The target is a phosphoribosyltransferase domain-containing protein from Strongyloidea, possibly just one domain of it: MAHRRVLLLYPVVSTGTTVLKAISALMDSKVEEENIYLTTLFITPHSIKTICKKFPRVTVITSDVTTGVPYSFAMKYFGTD

The starting binder is an antibody Fv: VH: EVQLVESGGGLIQPGGSLRLSCAASGLTVSDYSMSWVRQAPGKGLEWVSVILGSGRTYYADSVKGRFTISRDNSKNTLYLQMNSLRAEDTAVYYCARLSVYESSWGQGTLVTVSS VL: DIQMTQSPSSLSASVGDRVTITCQASQDDDGFINWYQQKPGKAPKLLIYDTSTLHTGVPSRFSGSGSGTDFTFTISSLQPEDIATYYCQQYDPRSSTFGQGTRLEIK

Backbone model:
Amino acid sequence: MAHRRVLLLYPVVSTGTTVLKAISALMDSKVEEENIYLTTLFITPHSIKTICKKFPRVTVITSDVTTGVPYSFAMKYFGTD
Amino acid sequence: EVQLVESGGGLIQPGGSLRLSCAASGLTVSDYSMSWVRQAPGKGLEWVSVILGSGRTYYADSVKGRFTISRDNSKNTLYLQMNSLRAEDTAVYYCARLSVYESSWGQGTLVTVSS
Amino acid sequence: DIQMTQSPSSLSASVGDRVTITCQASQDDDGFINWYQQKPGKAPKLLIYDTSTLHTGVPSRFSGSGSGTDFTFTISSLQPEDIATYYCQQYDPRSSTFGQGTRLEIK
């Protein structure tokens, strides 16, 4: 049966737009919302609110919730939003 | 090549029931979200219902409780069961695969609800 | 429920004109905005997805932009084959909402 858990790995989530699209694409296939786990190192409070409002059954696992991601860290390790 | 072919449209009296079918080829209906979208004559597009690849279903408020979306995976076919039909349900009904990146549409089947 | 309001409802323009159609969402629900073209008697065709990305094979004269609740669709130089009705769509995996459409005619 389709009890597949999916781990979305996004080290830095600033606006959440890319994550929202990834979650939507997974749900467009066989993945259940409650089986989606978003794992980040840094995520903004805005992105958490946006993601959890639109996809309340997605689990968010993060190391840090921050209003700003240090530019040097983000560019050195990930180069993402 | 994805092909979606709707059938089962016709003339029905108010209060009647009708089942639409959408035979698919080039995609497996159980792997994707599949939608019904309708268009009243001379009017715009109205989303009706979706069945997700997971099997969960969602409906527009205008049809909730009257319409049921389903699929038969062995026939690779999507269905729309329409009950308690009203004049305002008169439309061309399209079967569609809608996603963030793509859309595939059938040619539509006309449903007319009239006394 | 999100409502999508398109403007104008209809539009006449000459070949070569720049055509602009707008779409306003009733709220900023961070939905994905797509644009469709529908020719008479045909099913809709996806032109632009995710606000501004051209679907495969769509001519570069078509473009989209916007953010928040306000979105714009543009044809940079209208061609005779562009006669159609255009729809914006806010897409979500659990629902979808179309604008009421903009009918485009050639003068």
């Amino acid at each position: 049966m389709a009890h597949r858990r999916v781990l979305l790995l996004y080290p830095v989530v600033s606006t959440g737009t890319t994550v929202l699209k990834a979650i939507s694409a997974l749900m467009d296939s066989k993945v259940e919302e409650e089986n989606i786990y978003l794992t980040t190192l840094f995520i903004t409070p805005h992105s958490i609110k946006t993601i959890c409002k639109k996809f309340p059954r997605v689990t968010v696992i993060t190391s840090d919730v921050t209003t700003g991601v240090p530019y040097s860290f983000a560019m050195k390790y990930f180069g993402t939003d | 090549e994805v092909q979606l072919v709707e059938s089962g449209g016709g003339l029905i009296q108010p209060g009647g029931s009708l089942r639409l079918s959408c035979a698919a080829s080039g995609l497996t209906v159980s792997d994707y979200s599949m939608s019904w979208v309708r268009q009243a004559p001379g009017k715009g597009l109205e989303w009706v219902s979706v069945i997700l690849g997971s099997g969960r279903t969602y409906y527009a408020d205008s049809v909730k409780g009257r319409f049921t979306i389903s699929r038969d995976n062995s026939k690779n076919t999507l269905y729309l069961q329409m009950n308690s039909l009203r004049a305002e349900d008169t439309a061309v009904y399209y079967c569609a695969r809608l996603s963030v990146y793509e859309s595939s549409w059938g040619q539509g089947t006309l449903v007319t609800v009239s006394s | 429920d999100i409502q999508m309001t398109q403007s104008p409802s209809s539009l006449s323009a000459s070949v070569g004109d720049r055509v602009t159609i707008t779409c306003q969402a009733s709220q900023d629900d961070d939905g994905f905005i797509n644009w469709y073209q529908q020719k008479p008697g045909k099913a809709p065709k996806l032109l632009i997805y995710d606000t501004s990305t051209l679907h495969t094979g769509v001519p570069s004269r078509f473009s989209g932009s916007g953010s928040g609740t306000d979105f714009t669709f543009t044809i940079s130089s209208l061609q005779p084959e562009d006669i159609a009705t255009y729809y914006c769509q806010q897409y979500d995996p659990r629902s979808s909402t179309f604008g009421q459409g903009t009918r485009l005619e050639i003068k």

Residues are numbered sequentially along each chain. The site on the target spans helical residues from Leu20 to Asp28 and from Thr50 to Lys54, along with loop residues from Ser29 to Glu34, Phe55 and Pro56. All structures and binding outcomes here come from computation, not experiment. Each design is made from, and compared with, the reference: the best design so far, initially the starting Fv.

## Design 1: heavy-chain 31 and 56

Are heavy-chain Asp31 to Asn and Arg56 to Glu predicted to help or harm binding?

Result: They harm it. Asp31, in CDR-H1, forms a salt bridge with target Lys30, which neutral Asn only brushes. Arg56, in CDR-H2, pairs with target Glu32 and Glu34, whereas Glu pairs with target Arg57 instead. The new pairing apparently cannot repay the losses, though neither mutation is tested alone.

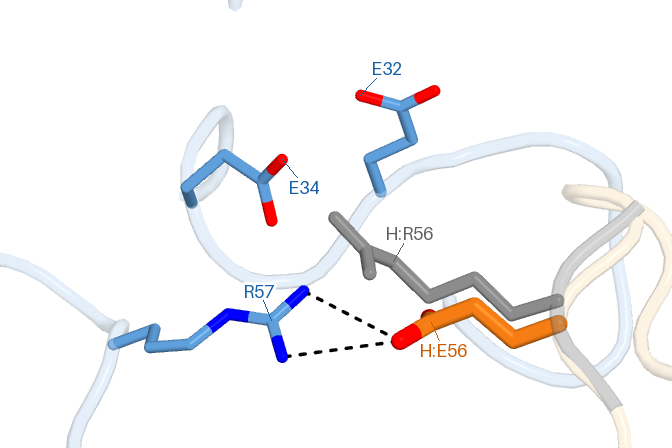
Heavy-chain Arg56 to Glu, with the old side chain gray, the new one orange, and target Glu32, Glu34 and Arg57 blue. In every panel, a dashed line is a polar contact in that particular model; only those that persist from model to model count as bonds in the text.

## Design 2: light-chain 94

Does light-chain Arg94 to Tyr weaken the predicted interaction?

Result: Yes, it weakens it. In CDR-L3, Arg94 lies against target Met27 and Phe55, hydrogen-bonds to the Lys54 backbone and forms a salt bridge with Glu33. Tyr keeps everything but the salt bridge, suggesting that the charge matters, although contacts with target Asp28 also rearrange.

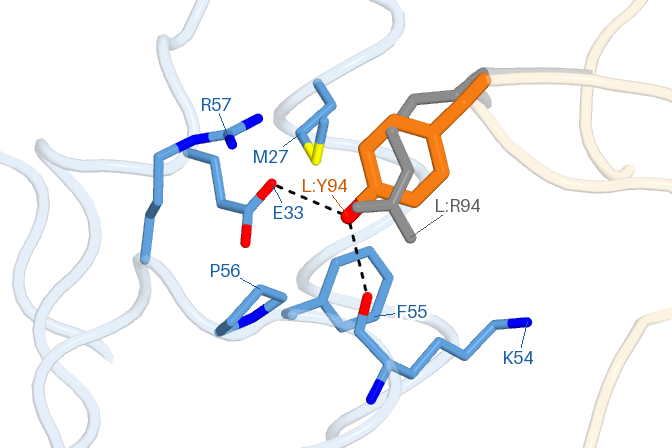
Light-chain Arg94 to Tyr, with target Met27, Glu33, Lys54 and Phe55.

## Design 3: heavy-chain 32 and 101

What do heavy-chain Tyr32 to Arg and Tyr101 to Arg do to predicted affinity?

Result: Nothing meaningful, and the reference stays. Both tyrosines are peripheral, grazing target Asp28 and Ala25 respectively. Arg32 only skims Asp28 and Ser29, and Arg101 makes no lasting contact, so neither new charge finds a partner.

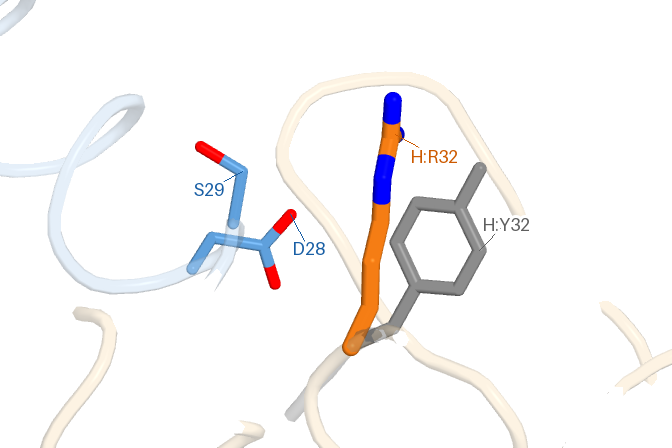
Heavy-chain Tyr32 to Arg, with target Asp28 and Ser29.

## Design 4: heavy-chain 31 and light-chain 32

Do heavy-chain Asp31 to Tyr and light-chain Phe32 to Trp help or harm modelled binding?

Result: They harm it. In the reference, Asp31 pairs with target Lys30, and Phe32, in CDR-L1, rests on target Leu20, Lys21 and Ser24. Tyr cannot make that salt bridge, but the new complex cannot be placed reliably, so contacts cannot assign the blame.

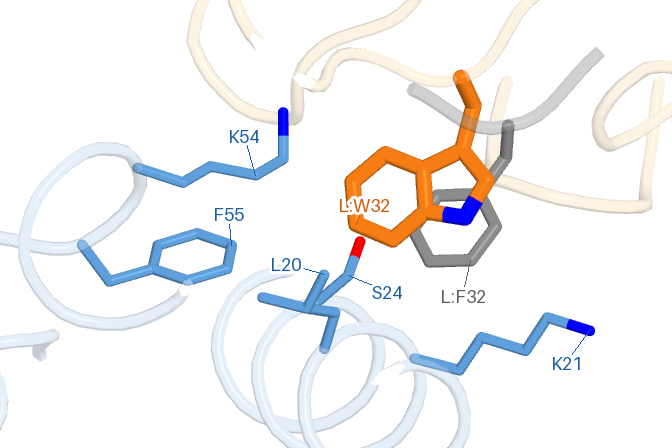
Light-chain Phe32 to Trp, with target Leu20, Lys21, Ser24 and Lys54.

## Design 5: heavy-chain 53

Is heavy-chain Gly53 to Pro expected to weaken the interaction?

Result: Yes, severely. Gly53 of CDR-H2 lightly touches target Ser29 and Lys30, and the Pro variant has no trustworthy binding arrangement. Proline adds bulk and restricts the backbone, so this loop may need glycine's small size or flexibility.

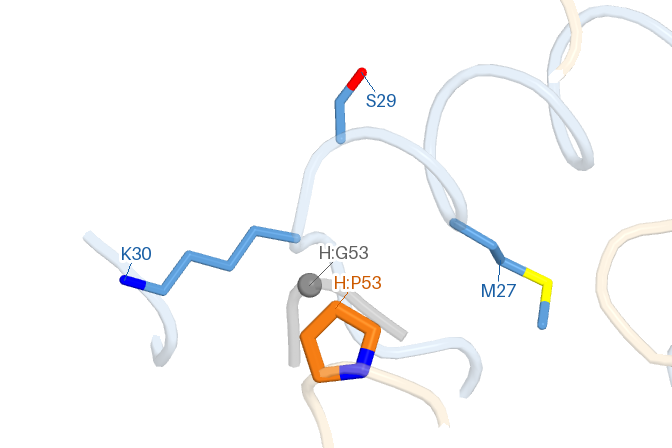
Heavy-chain Gly53 to Pro, with target Met27, Ser29 and Lys30.

## Design 6: heavy-chain 33

What does heavy-chain Ser33 to His do to computed affinity?

Result: It lowers it sharply. Ser33 of CDR-H1 shares a backbone-to-backbone hydrogen bond with target Asp28. With His, the binding geometry is uncertain; plausibly a ring does not fit where the backbones approach so closely.

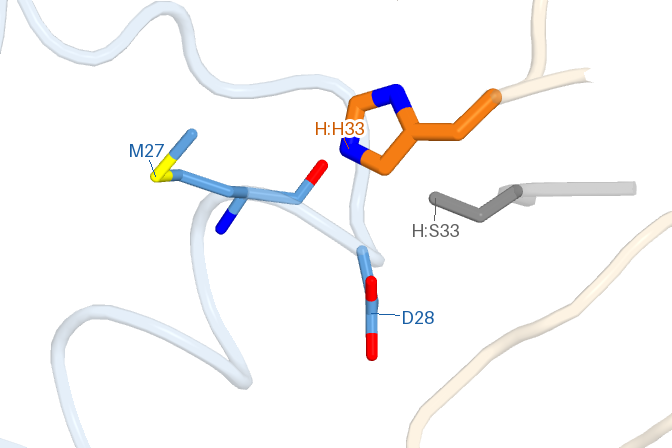
Heavy-chain Ser33 to His, with target Met27 and Asp28.

## Design 7: light-chain 32 and 94

Are light-chain Phe32 to Leu and Arg94 to Tyr predicted to help or harm?

Result: They harm binding. Leu keeps Phe32's contact with target Lys21 but loses Leu20 and Ser24. Tyr94 still lies against target Met27 and Phe55, and now hydrogen-bonds to Glu33, but lacks the salt bridge. Since Tyr94 is unfavorable alone, Leu's share is unclear.

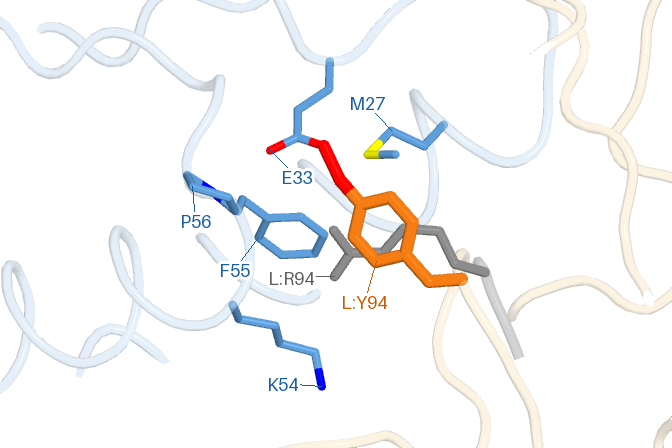
Light-chain Arg94 to Tyr, with target Met27, Glu33, Lys54 and Phe55.

## Design 8: heavy-chain 30 and light-chain 93

Do heavy-chain Ser30 to Phe and light-chain Pro93 to Val weaken the modelled interaction?

Result: No, it tightens, and both mutations enter the reference. Position 30 only grazes target Lys30, before and after. In CDR-L3, branched Val keeps proline's contacts with target Ser24 and Met27 and also reaches Asp28. Heavy-chain Gly53 and Ser54 gain backbone hydrogen bonds with target Ser29, while contacts around Asp28 reshuffle. This design alone cannot divide the credit.

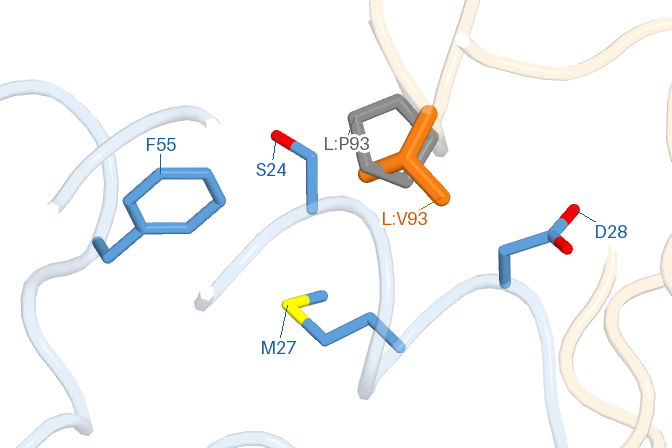
Light-chain Pro93 to Val, with target Ser24, Met27, Asp28 and Phe55.

## Design 9: light-chain 30 and 93

What do light-chain Asp30 to Val and Val93 to Pro do to expected affinity?

Result: They lower it. Asp30 of CDR-L1 sits against target Leu20 and Thr50, whereas Val there merely brushes Lys54. Pro93 gives up the contact with target Asp28. Either loss could be responsible.

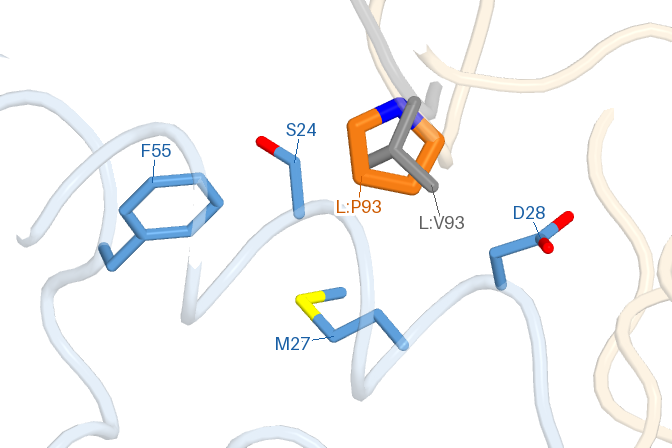
Light-chain Val93 to Pro, with target Ser24, Met27, Asp28 and Phe55.

## Design 10: heavy-chain 33 and light-chain 32

Do heavy-chain Ser33 to Gly and light-chain Phe32 to Trp help or harm predicted binding?

Result: They help, and both are carried forward. Gly33 holds target Asp28 through its backbone alone, and heavy-chain Phe30 and Gly53 gain backbone hydrogen bonds to target Lys30 and Asp28 respectively. In this reference Phe32 covers target Leu20 and Lys21; the larger Trp adds Ser24 and Lys54.

Closer approach and broader coverage may both contribute. Trp32 also appears in the unfavorable design 4, so its partner mutation or the background evidently matters.

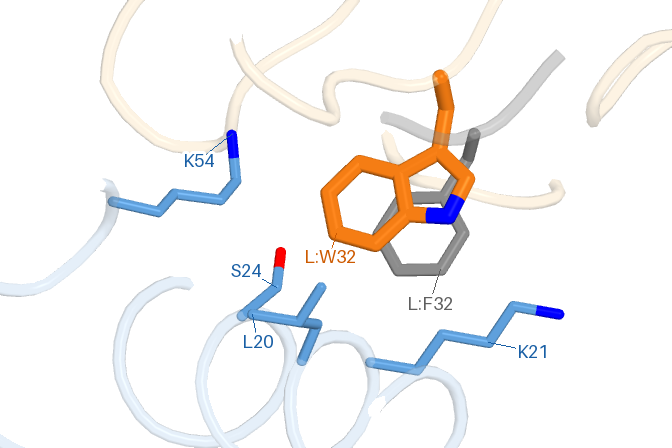
Light-chain Phe32 to Trp, with target Leu20, Lys21, Ser24 and Lys54.

## Design 11: light-chain 91 and 92

Do light-chain Tyr91 to Phe and Asp92 to Lys weaken the computed interaction?

Result: Yes, greatly. Tyr91 skims target Ser24 and Asp28, and Asp92 forms a salt bridge with target Lys54. Neither replacement stays in contact. Reversing a charge beside a lysine is the likelier culprit, but the missing hydroxyl may count too.

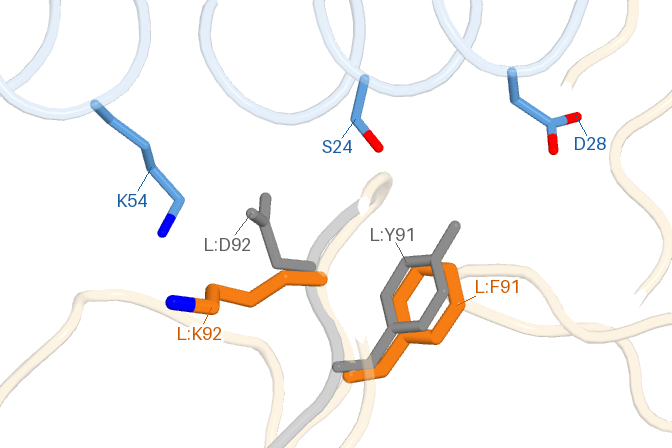
Light-chain Tyr91 to Phe and Asp92 to Lys, with target Ser24, Asp28 and Lys54.

## Design 12: light-chain 93

What does light-chain Val93 to Pro, by itself, do to predicted affinity?

Result: It lowers it. Pro retains target Ser24 and Met27 but loses Asp28, and the hydrogen bond from heavy-chain Phe30 to target Lys30 disappears. This isolates Val as the better residue in this background, perhaps for its reach or its freer backbone.

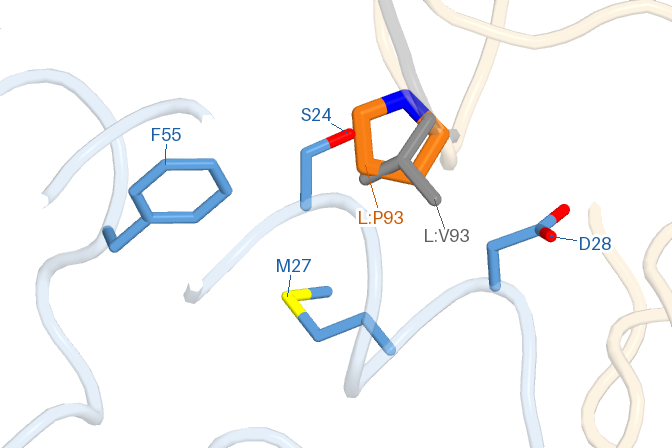
Light-chain Val93 to Pro, with target Ser24, Met27, Asp28 and Phe55.

## Design 13: heavy-chain 52

Is heavy-chain Leu52 to Ser expected to help or harm binding?

Result: It harms it badly. Leu52 of CDR-H2 makes only glancing contact with target Met27, Asp28 and Ser29, and Ser with Met27 alone. These contacts hardly explain so large a drop. Heavy-chain Phe30 and Asp31 also lose contacts with target Lys30, so Leu may support the surrounding loops.

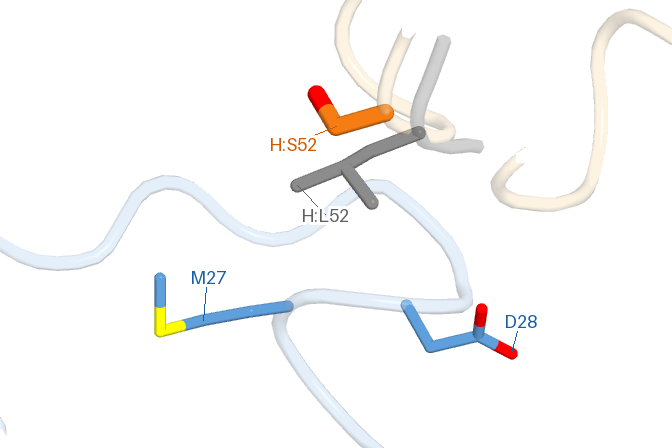
Heavy-chain Leu52 to Ser, with target Met27 and Asp28.

## Design 14: heavy-chain 52 and light-chain 93

Do heavy-chain Leu52 to Phe and light-chain Val93 to Pro weaken the predicted interaction?

Result: Yes, by a wide margin. Phe presses on target Met27 more firmly than Leu, while position 93 exchanges target Ser24, Met27 and Asp28 for Phe55. The drop exceeds that of Pro93 alone, suggesting that position 52 needs leucine's shape as well as its hydrophobicity.

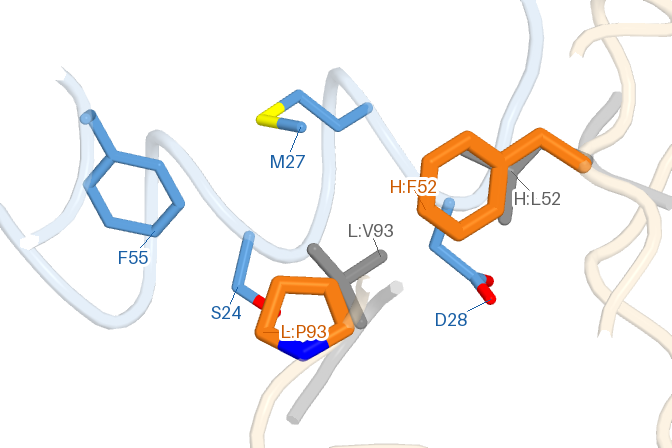
Light-chain Val93 to Pro and heavy-chain Leu52 to Phe, with target Ser24, Met27, Asp28 and Phe55.

## Design 15: heavy-chain 53

What does heavy-chain Gly53 to Lys do to modelled affinity?

Result: It lowers it steeply. Gly53 now hydrogen-bonds to the backbones of target Asp28 and Ser29, and the Lys variant yields no dependable placement. With both rigid Pro and flexible Lys unfavorable, the position probably lacks room for a side chain or needs a backbone conformation that suits glycine.

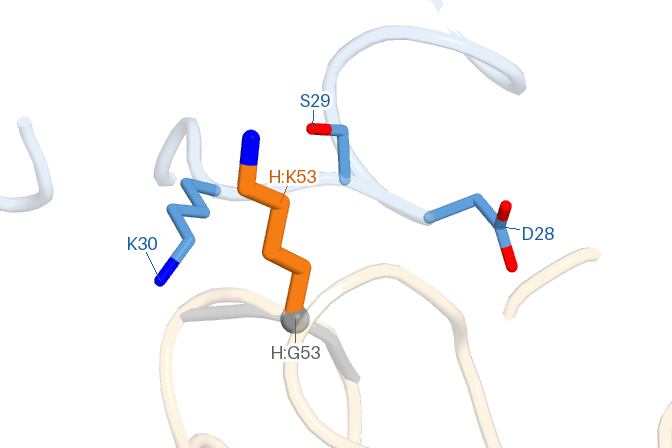
Heavy-chain Gly53 to Lys laid onto the earlier design's pose, with target Asp28, Ser29 and Lys30.

## Design 16: light-chain 94

Does light-chain Arg94 to Phe help or harm computed binding?

Result: It harms it greatly. Phe still rests against target Met27 and Phe55, but loses the Glu33 salt bridge and the hydrogen bond to the Lys54 backbone. Relieving Arg's proximity to the like-charged Lys54 does not compensate. Together with the Tyr designs, this suggests that nonpolar contact is not enough here.

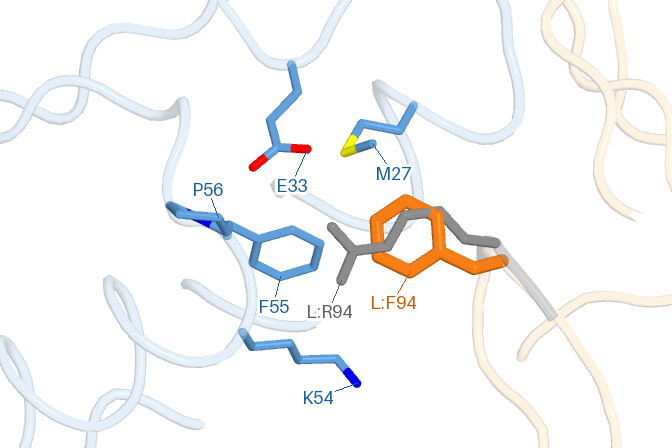
Light-chain Arg94 to Phe, with target Met27, Glu33, Lys54 and Phe55.

## Design 17: heavy-chain 33 and 52

Are heavy-chain Gly33 to Asn and Leu52 to Met predicted to weaken the interaction?

Result: Yes, markedly. Asn hydrogen-bonds to target Asp28, but glycine's backbone bonds there are lost, as are those from heavy-chain Gly53 to target Asp28 and Ser29. Met52 only grazes target Met27. Either mutation could be disturbing the close backbone fit.

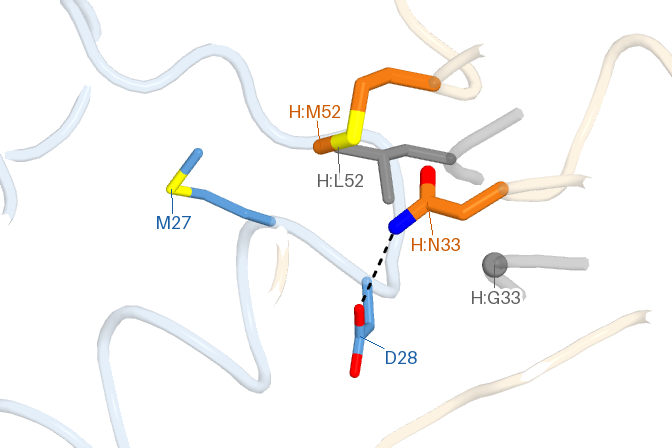
Heavy-chain Gly33 to Asn and Leu52 to Met, with target Met27 and Asp28.

## Design 18: heavy-chain 100

What does heavy-chain Val100 to Leu do to expected affinity?

Result: It raises it, and Leu joins the reference. Val100 of CDR-H3 only just reaches target Lys21 and Ser24, whereas the longer Leu settles against Lys21. Lysine's hydrocarbon stem offers a nonpolar surface, which probably explains the gain.

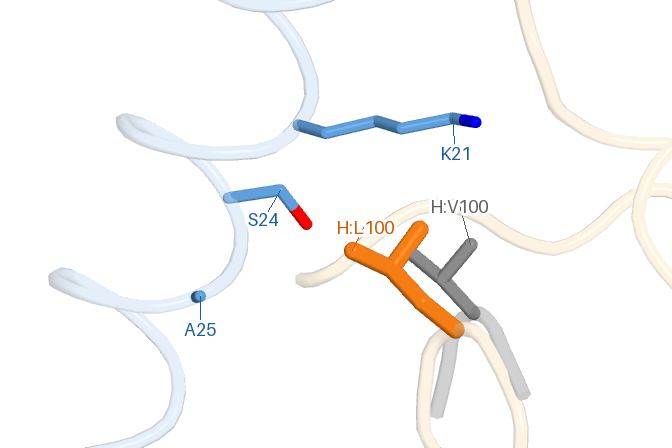
Heavy-chain Val100 to Leu, with target Lys21, Ser24 and Ala25.

## The final design

Design 18 is the best overall, carrying heavy-chain Ser30 to Phe, Ser33 to Gly and Val100 to Leu, and light-chain Phe32 to Trp and Pro93 to Val. It is predicted to bind far better than the starting Fv, with moderate confidence in the modelled interface.

Its sequence is: VH: EVQLVESGGGLIQPGGSLRLSCAASGLTVFDYGMSWVRQAPGKGLEWVSVILGSGRTYYADSVKGRFTISRDNSKNTLYLQMNSLRAEDTAVYYCARLSLYESSWGQGTLVTVSS VL: DIQMTQSPSSLSASVGDRVTITCQASQDDDGWINWYQQKPGKAPKLLIYDTSTLHTGVPSRFSGSGSGTDFTFTISSLQPEDIATYYCQQYDVRSSTFGQGTRLEIK

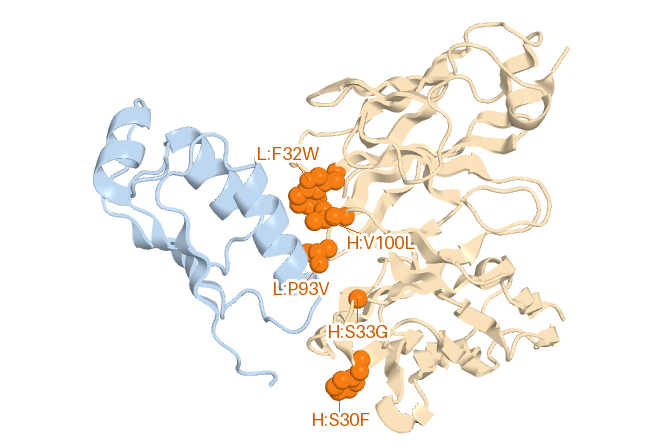
The whole final complex, with the target pale blue, the binder pale orange, and side chains that differ from the start as orange spheres.

## What this target wants

Around target Asp28 and Ser29, the predictions favor close backbone contact, with glycine at heavy-chain 33 and 53 and leucine at heavy-chain 52. Along the helix from target Leu20 to Asp28, they favor well-fitted nonpolar side chains: heavy-chain Leu100, light-chain Val93 and light-chain Trp32. The case for Trp32, Gly33 and heavy-chain Phe30 rests on paired mutations only.

They also favor keeping complementary charges: heavy-chain Asp31 with target Lys30, heavy-chain Arg56 with target Glu32 and Glu34, and light-chain Asp92 with target Lys54. Light-chain Arg94 seems especially well suited, lying against target Met27 and Phe55 while pairing with Glu33. The salt bridges from heavy-chain Arg97 to target Asp28 and from light-chain Asp50 to target Lys21 are present in the final model but untested by mutation.

The predictions argue against removing or reversing the tested charges, adding bulk at heavy-chain 33 or 53, replacing heavy-chain Leu52, returning to proline at light-chain 93, and putting Tyr or Phe at light-chain 94.